# A minibinder against a fungal ubiquinone biosynthesis protein

A tryptophan supplied the largest side chain in a mostly helical site on the target, a fungal ubiquinone biosynthesis protein. The site also included phenylalanines, aliphatic and small polar residues, and a charged patch. Nothing was tested at the bench: all structures and effects on binding were computed.

Target sequence: MNQRQIHQISVLRLSNSSVDHRSKLRSYKTLTLPKSTSTSIMTTSSTDINNSSPPPQPFNMSTRLLLRRPLRLTPQFRPYHSPTDPPNEHYTRQESAILTSALRHVPSEGFSSAALRSGLREQGYTDAASALFPAGVFELVRFHLRRERGELYSRVTFPESAGALSEKEVGARVRSLLLARLRGNVDAGVVHRWSEALGWMSLAGSVPGSLKELGLLADEILFLAGDVTVDGGWYTKRAGLSTVYAAAEVFQSQDQSTDFRDTEQFLDRRLEETRTLGGAASNFGEWASFQGISAVNLARSWGMRI

Starting binder, 75 residues: DEVDEVVDEIFEAIKEGNPGEGFKLLLKFIPKYVDDSPEGKEKIYKLLERLIKEAIEINNESLASLFIFFKIAFV

The two are predicted to dock like this:
Amino acid sequence: MNQRQIHQISVLRLSNSSVDHRSKLRSYKTLTLPKSTSTSIMTTSSTDINNSSPPPQPFNMSTRLLLRRPLRLTPQFRPYHSPTDPPNEHYTRQESAILTSALRHVPSEGFSSAALRSGLREQGYTDAASALFPAGVFELVRFHLRRERGELYSRVTFPESAGALSEKEVGARVRSLLLARLRGNVDAGVVHRWSEALGWMSLAGSVPGSLKELGLLADEILFLAGDVTVDGGWYTKRAGLSTVYAAAEVFQSQDQSTDFRDTEQFLDRRLEETRTLGGAASNFGEWASFQGISAVNLARSWGMRI
Amino acid sequence: DEVDEVVDEIFEAIKEGNPGEGFKLLLKFIPKYVDDSPEGKEKIYKLLERLIKEAIEINNESLASLFIFFKIAFV
């Protein structure tokens, strides 16, 4: 089982018992069951848009070798989640217990060293054990992001479809998943502290990890929604979804409306802009193809894969 | 003007070794103007262009990339 099981522990604090939805995650791997062989998805039938970016240019060569098997089985599993990904993103059981305890202190103490120390002490450690977390408070922020991503599947249930979903149906599922993810911040009591989290995510050493977590969230949402895009539109949808969610999350942090209704309306406006203009794809294309010194410098800075 | 003052405060905080404080200022400013009005978008656009320029001038590529991402997300 993968990192998502660790996230279940985080939500329940002491219990890996939420593993029942992990068996869905095992089925997620085994969703690649024999159906992959004959689905029109393997023929890229949903990819008549050849003028989009090339199919997920695999950021590693082994993805191309795996494409024949995974594409036949699981168009929803794609290279960014391939079996070749290193498992070094897991928090140990010990680390997860500490960070879970620390998150309970965030509503009152903020995303801060104080909250992290409170979590350490609650788990029976001295402050010296902060060495387990070399990125400091950013580890706490990242743990929250990973936990909420890992639990997203349990927040929304969609009926099984006998056939391919329409783009409208996928879009409606994406909307539900975005709202569910935003609800995760509310349920964790961290919305009013979110500017602190964004501050930690924006530090130079933390920026690549922050962008990676956002991209992984977009991947998970598209997967859970049943998006089967396997061509260059995949990068475009990821980029657009990441932009919409990040904007909605920032808006949520300042939203004082009842039950965050203004955030929901904001999200709907951003989603409509993406659909009407194709604009999220275009805006990300502009960013990715940004010319000049700053674009060159950004590409060098991101020589790390995003 | 208001944009120039906020940019100066943000980079003063960054130069003093408090980048988190600079980002708190940024995150309070952007939502105030994200009402999709032409005037609000213009303010956000000017702010982010100034921030990108300043980040490039101090040769901070990570900061510049974040400000570009915010520009894409909010403009």

That tryptophan, W287, met helix 4 of the binder. Binder helix 2 lay against target residues including S195, V250 and Q254, and the following loop approached target R269. Each mutant was made from, and compared with, the best binder so far, called the template.

## 1. F to A at position 69

Binder F69, in helix 4, rested against target L214, T243, A246 and F284. In predicted binding, the alanine mutant was impaired. It could not be placed reliably on the target, perhaps because a methyl group covered too little of this largely nonpolar surface.

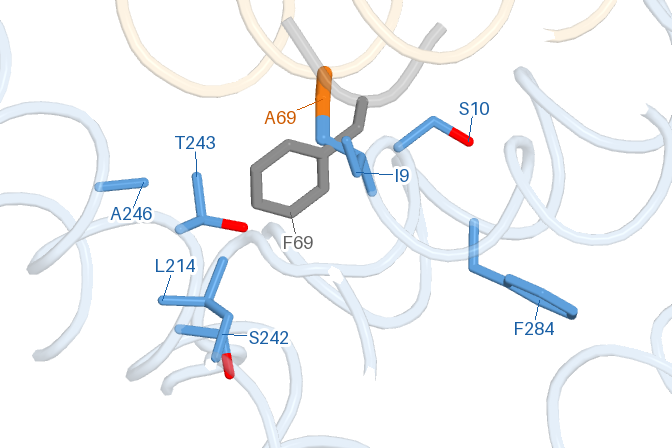
F to A at position 69 near target L214, A246 and F284, with the old side chain gray, the new one orange and target residues blue. These views use one predicted model apiece and draw its polar contacts as dashes; a bond that most other predictions lack is treated as absent in the text.

## 2. P to V at position 31

Binder P31, in helix 2, touched target Q254. Predicted affinity after the mutation to valine stood far above that of the template, and the mutant took its place. V31 reached target F251 as well as Q254, binder D35 gained a salt bridge with target R270, and binder K41 no longer sat near that arginine's like charge. Removing proline, which lacks a backbone NH, may also have steadied the helix.

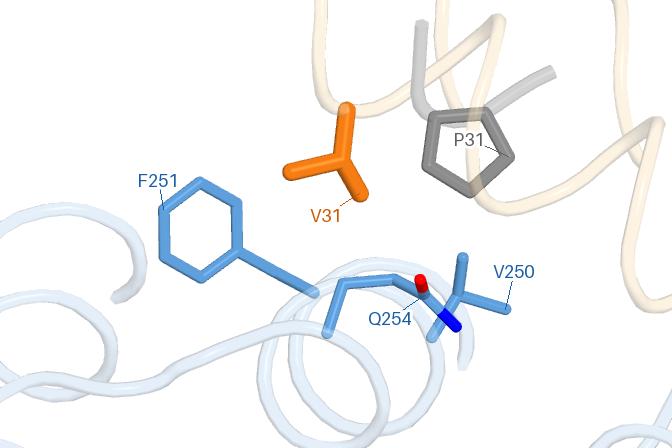
P to V at position 31, with target V250, F251 and Q254.

## 3. P to D at position 19

Binder P19, also in helix 2, lay on target G199. With aspartate there, the binder was predicted to bind far less tightly. D19 found no lasting partner, the binder shifted, and the bridge from binder D35 to target R270 broke. A glycine surface probably offered a carboxylate little in return for shedding water.

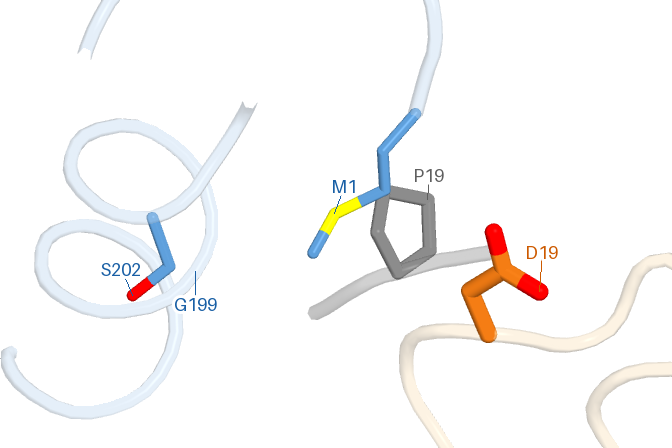
P to D at position 19, with target G199 and S202.

## 4. L to E at position 27

Binder L27 extended from helix 2 to target S195, L198, V250 and Q254. Glutamate marked a large predicted regression from the template. No dependable arrangement of the complex emerged, consistent with the cost of burying charge beside leucine and valine.

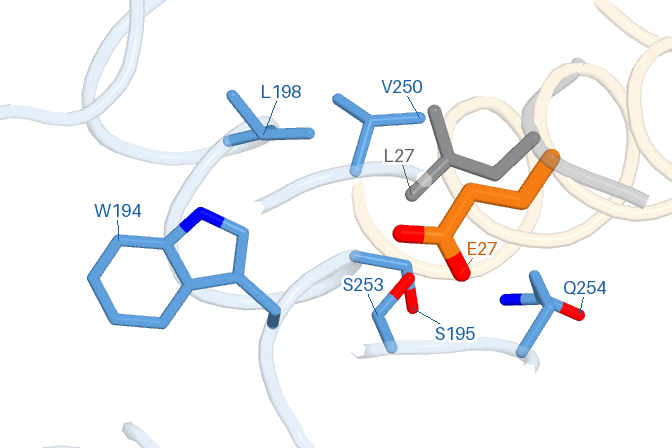
L to E at position 27, overlaid on the template's pose, with target S195, L198, V250 and Q254.

## 5. L to I at position 27

The same leucine, with its four target neighbours, was exchanged for its isomer. This left a stronger predicted binder, which became the template. I27 kept target S195, V250 and Q254 but lost L198, and in the shifted complex binder S62 left target V207. These losses did not explain the gain, although the differently branched chain may have fitted better.

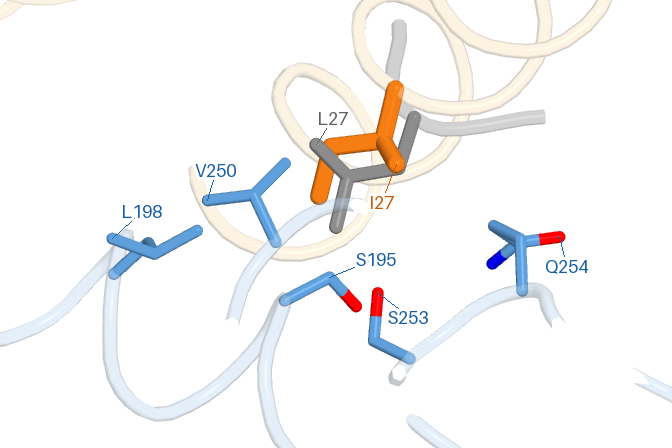
L to I at position 27, with target S195, L198, V250 and Q254.

## 6. K to H at position 24

Binder K24, in helix 2, only grazed target S195 and Q254. The histidine mutant ended up binding about as well as before in the model and was not retained. H24 formed a hydrogen bond to target Q254, which may merely have replaced one to water.

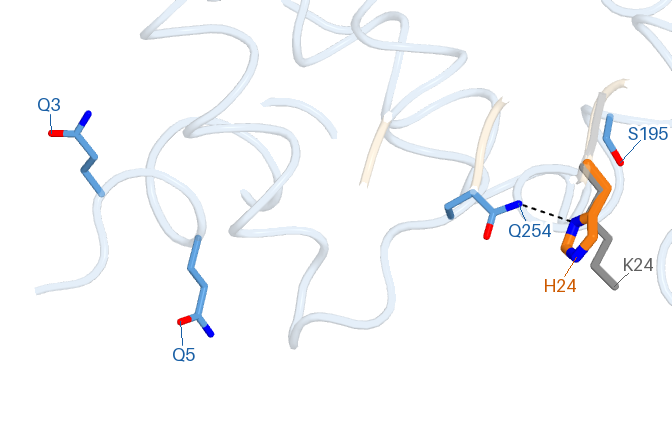
K to H at position 24, with target S195 and Q254.

## 7. S to G at position 62 and A to L at position 73

In binder helix 4, S62 contacted target A204, while A73 scarcely reached target T243 and A247. Predicted binding improved with glycine and leucine in their places, and both entered the template.

The binder shifted: L73 settled against target T243, A246 and A247, G62 skimmed target S202, L203, A204 and V207, and binder S65 gained contact with V207. Leucine plausibly filled space over small residues while glycine allowed a close approach, but neither mutation was tested alone.

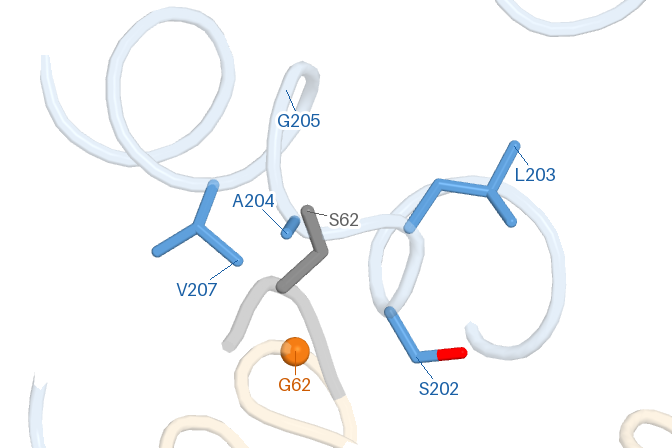
S to G at position 62, with target S202, L203, A204 and V207.

## 8. F to V at position 74

Binder F74, in helix 4, covered target A247, V250 and F266. Computed affinity with valine stood far below that of the template. The binder's placement became uncertain, suggesting that a nonpolar side chain also needed reach to span this patch.

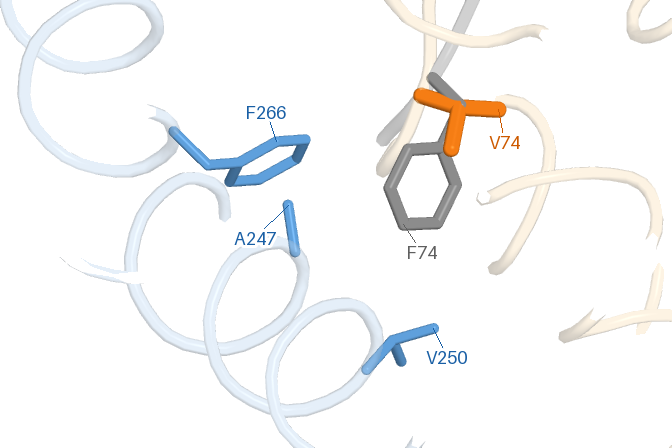
F to V at position 74, with target A247, V250 and F266.

## 9. F to E at position 23 and F to T at position 69

Binder F23, in helix 2, lay across target S195, L198, G199 and S202, while binder F69 met target L214, A246 and W287. With glutamate and threonine, the modelled binder appeared to hold the target far less tightly.

E23 hydrogen-bonded to the backbone of target G199, T69 had no stable contact, and binder P19, G20 and K28 lost contacts as the binder moved. One hydrogen bond probably could not replace the packing of two rings, though each mutation's share remained unknown.

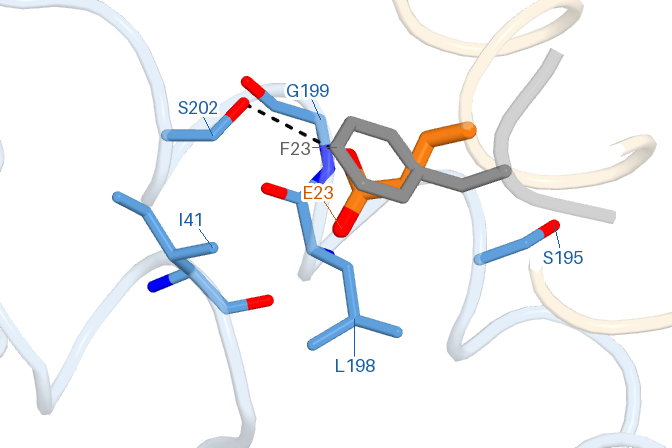
F to E at position 23, with target S195, L198, G199 and S202.

## 10. L to D at position 63

Binder L63, in helix 4, leaned on target S202, and their backbones shared a hydrogen bond. Aspartate brought a large predicted setback. Both interactions vanished, and the displaced binder lost helix 2 contacts with target S195 and G199. Leucine's packing may have held the backbone in position to bond.

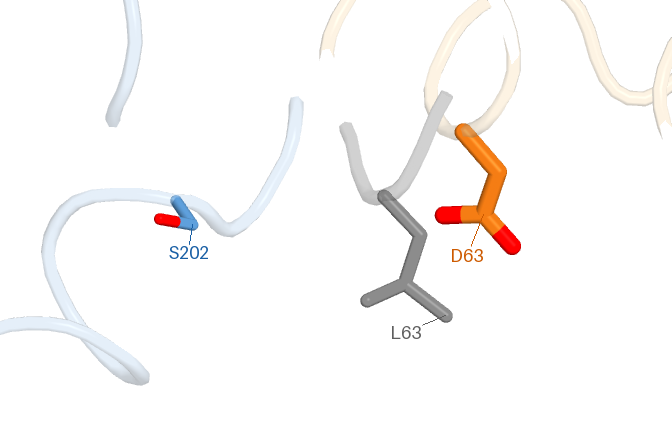
L to D at position 63, with target S202.

## 11. F to D at position 69

Aspartate replaced the binder ring that contacted target L214, A246 and W287. The mutation left a weaker predicted binder. D69 only brushed target L211, and a shift separated binder S65 from target V207 and binder F70 from target L198. A short, charged side chain seemed poorly matched to this hydrophobic region.

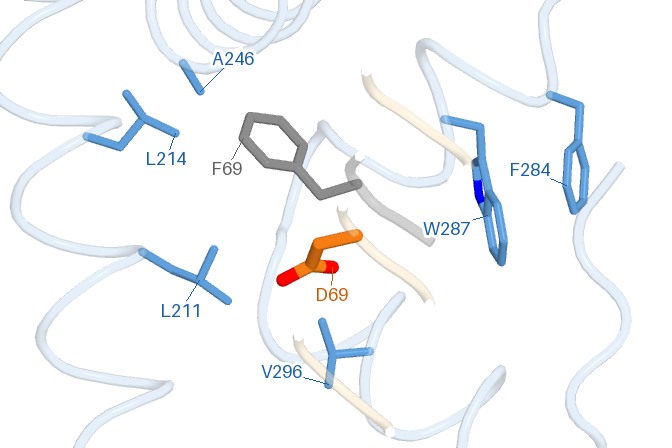
F to D at position 69, with target L211, L214, A246 and W287.

## 12. F to M at position 69

The same ring, against target L214, A246 and W287, was changed to methionine. The mutant ended up with about the same predicted binding, and the template kept phenylalanine. M69 lay against target F284 and W287, suggesting that a long, flexible nonpolar chain could substitute for an aromatic one.

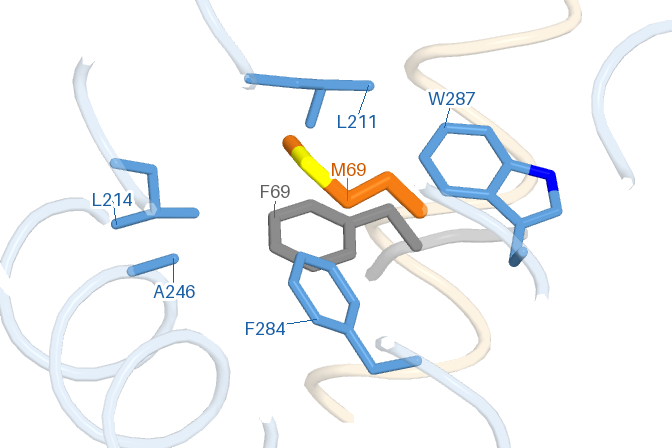
F to M at position 69, with target L214, F284 and W287.

## 13. S to Q at position 65

Binder S65, in helix 4, touched target V207. In predicted binding, the glutamine mutant was essentially unchanged, and serine stayed. Q65 touched the same valine, so its extra length apparently added nothing useful.

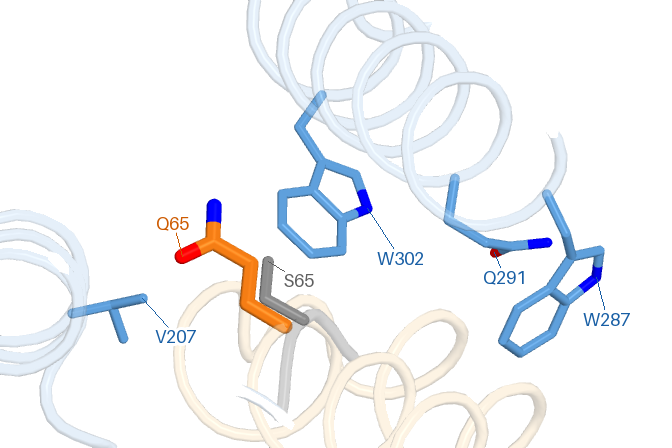
S to Q at position 65, with target V207 and W287.

## 14. L to Q at position 63 and F to R at position 69

Binder L63 engaged target S202, and binder F69 occupied the surface formed by target L214, A246 and W287. Predicted affinity after their mutation to glutamine and arginine stood far below that of the template.

Q63 made no persistent contact, while R69 turned to target V207 and hydrogen-bonded to the backbone of target S202. The binder moved, again losing helix 2 contacts. The loss of two hydrophobic side chains was a likely cause, but their effects could not be separated.

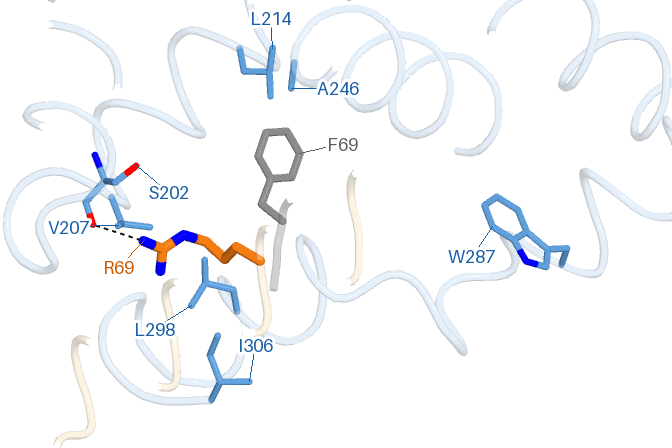
F to R at position 69, with target S202, V207, L214 and W287.

## 15. G to Y at position 62

Binder G62 made glancing contact with target S202, L203, A204 and V207. With tyrosine, the binder was expected to bind less tightly. Y62 reached target G205, but binder S65 lost target V207 and binder L66 lost target M201. The ring may have propped open a junction that had accommodated serine and glycine.

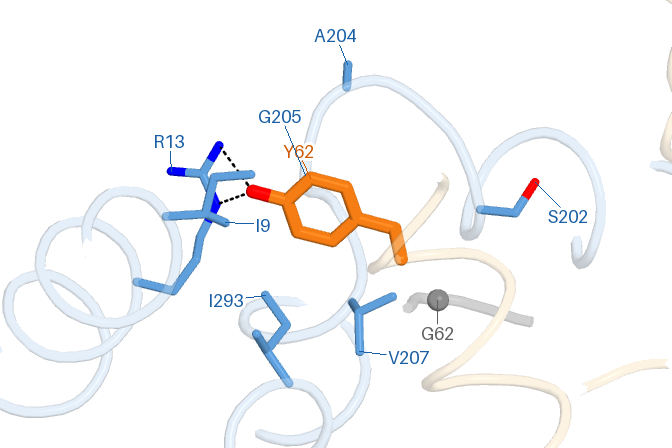
G to Y at position 62, with target S202, A204, G205 and V207.

## 16. V to N at position 31

Binder V31 rested on target F251. Asparagine registered no appreciable predicted change from the template, which kept valine. N31 preserved that contact and added a hydrogen bond to the backbone of F251. The earlier gain here therefore probably reflected removing proline or reaching F251, rather than a need for valine itself.

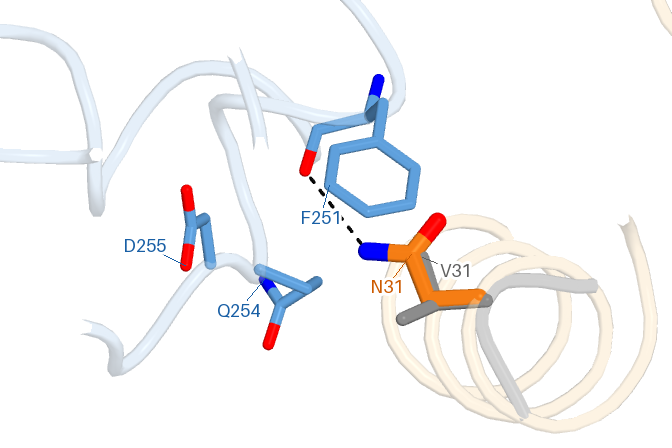
V to N at position 31, with target F251 and Q254.

## 17. E to N at position 57

Binder E57, in helix 3, had no regular contact with the target. Mutation to asparagine left a roughly equal predicted binder and was not carried forward. N57 also found no partner, as expected for a position outside the interface.

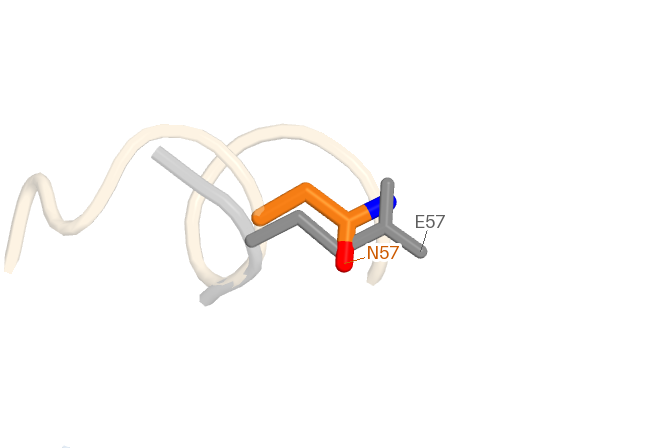
E to N at position 57, with no target residue near enough to be drawn.

## What the predictions favored

The best design was mutant 7, predicted to bind far better than the starting binder. It carried P to V at position 31, L to I at position 27, S to G at position 62 and A to L at position 73.

Final sequence: DEVDEVVDEIFEAIKEGNPGEGFKLLIKFIVKYVDDSPEGKEKIYKLLERLIKEAIEINNEGLASLFIFFKILFV

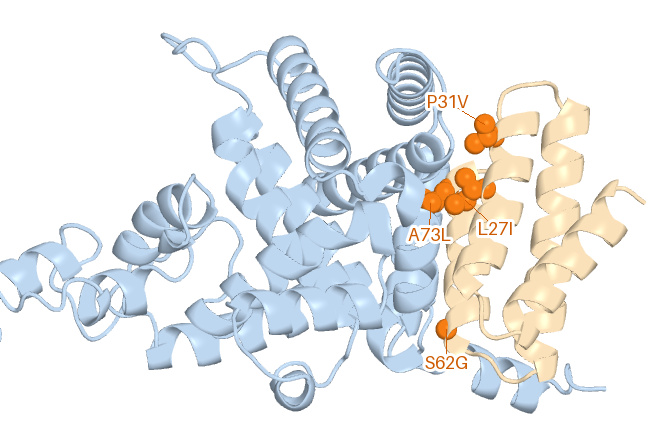
The final complex, with the target pale blue, the binder pale orange and side chains that differ from the start as orange spheres.

The predictions favored a largely hydrophobic face built from two binder helices. On helix 2, P19 and F23 covered the surface around target G199, isoleucine at 27 suited target V250 and Q254, and either valine or asparagine at 31 served against target F251. In the adjoining loop, binder D35 paired with target R269 and R270.

On helix 4, the favored pattern was a small residue at 62, leucine at 63 against target S202, and phenylalanine or methionine at 69 beside target W287. Leucine at 73, assessed only together with glycine at 62, covered target T243, A246 and A247, while phenylalanine at 74 spanned target V250 and F266.

The predictions argued against acidic residues at binder positions 19, 27, 63 and 69, short side chains at 69 and 74, a bulky ring at 62, and proline at 31. New hydrogen bonds from positions 24 and 31 brought no clear predicted gain, so preserving nonpolar packing appeared to matter more than adding polar contacts.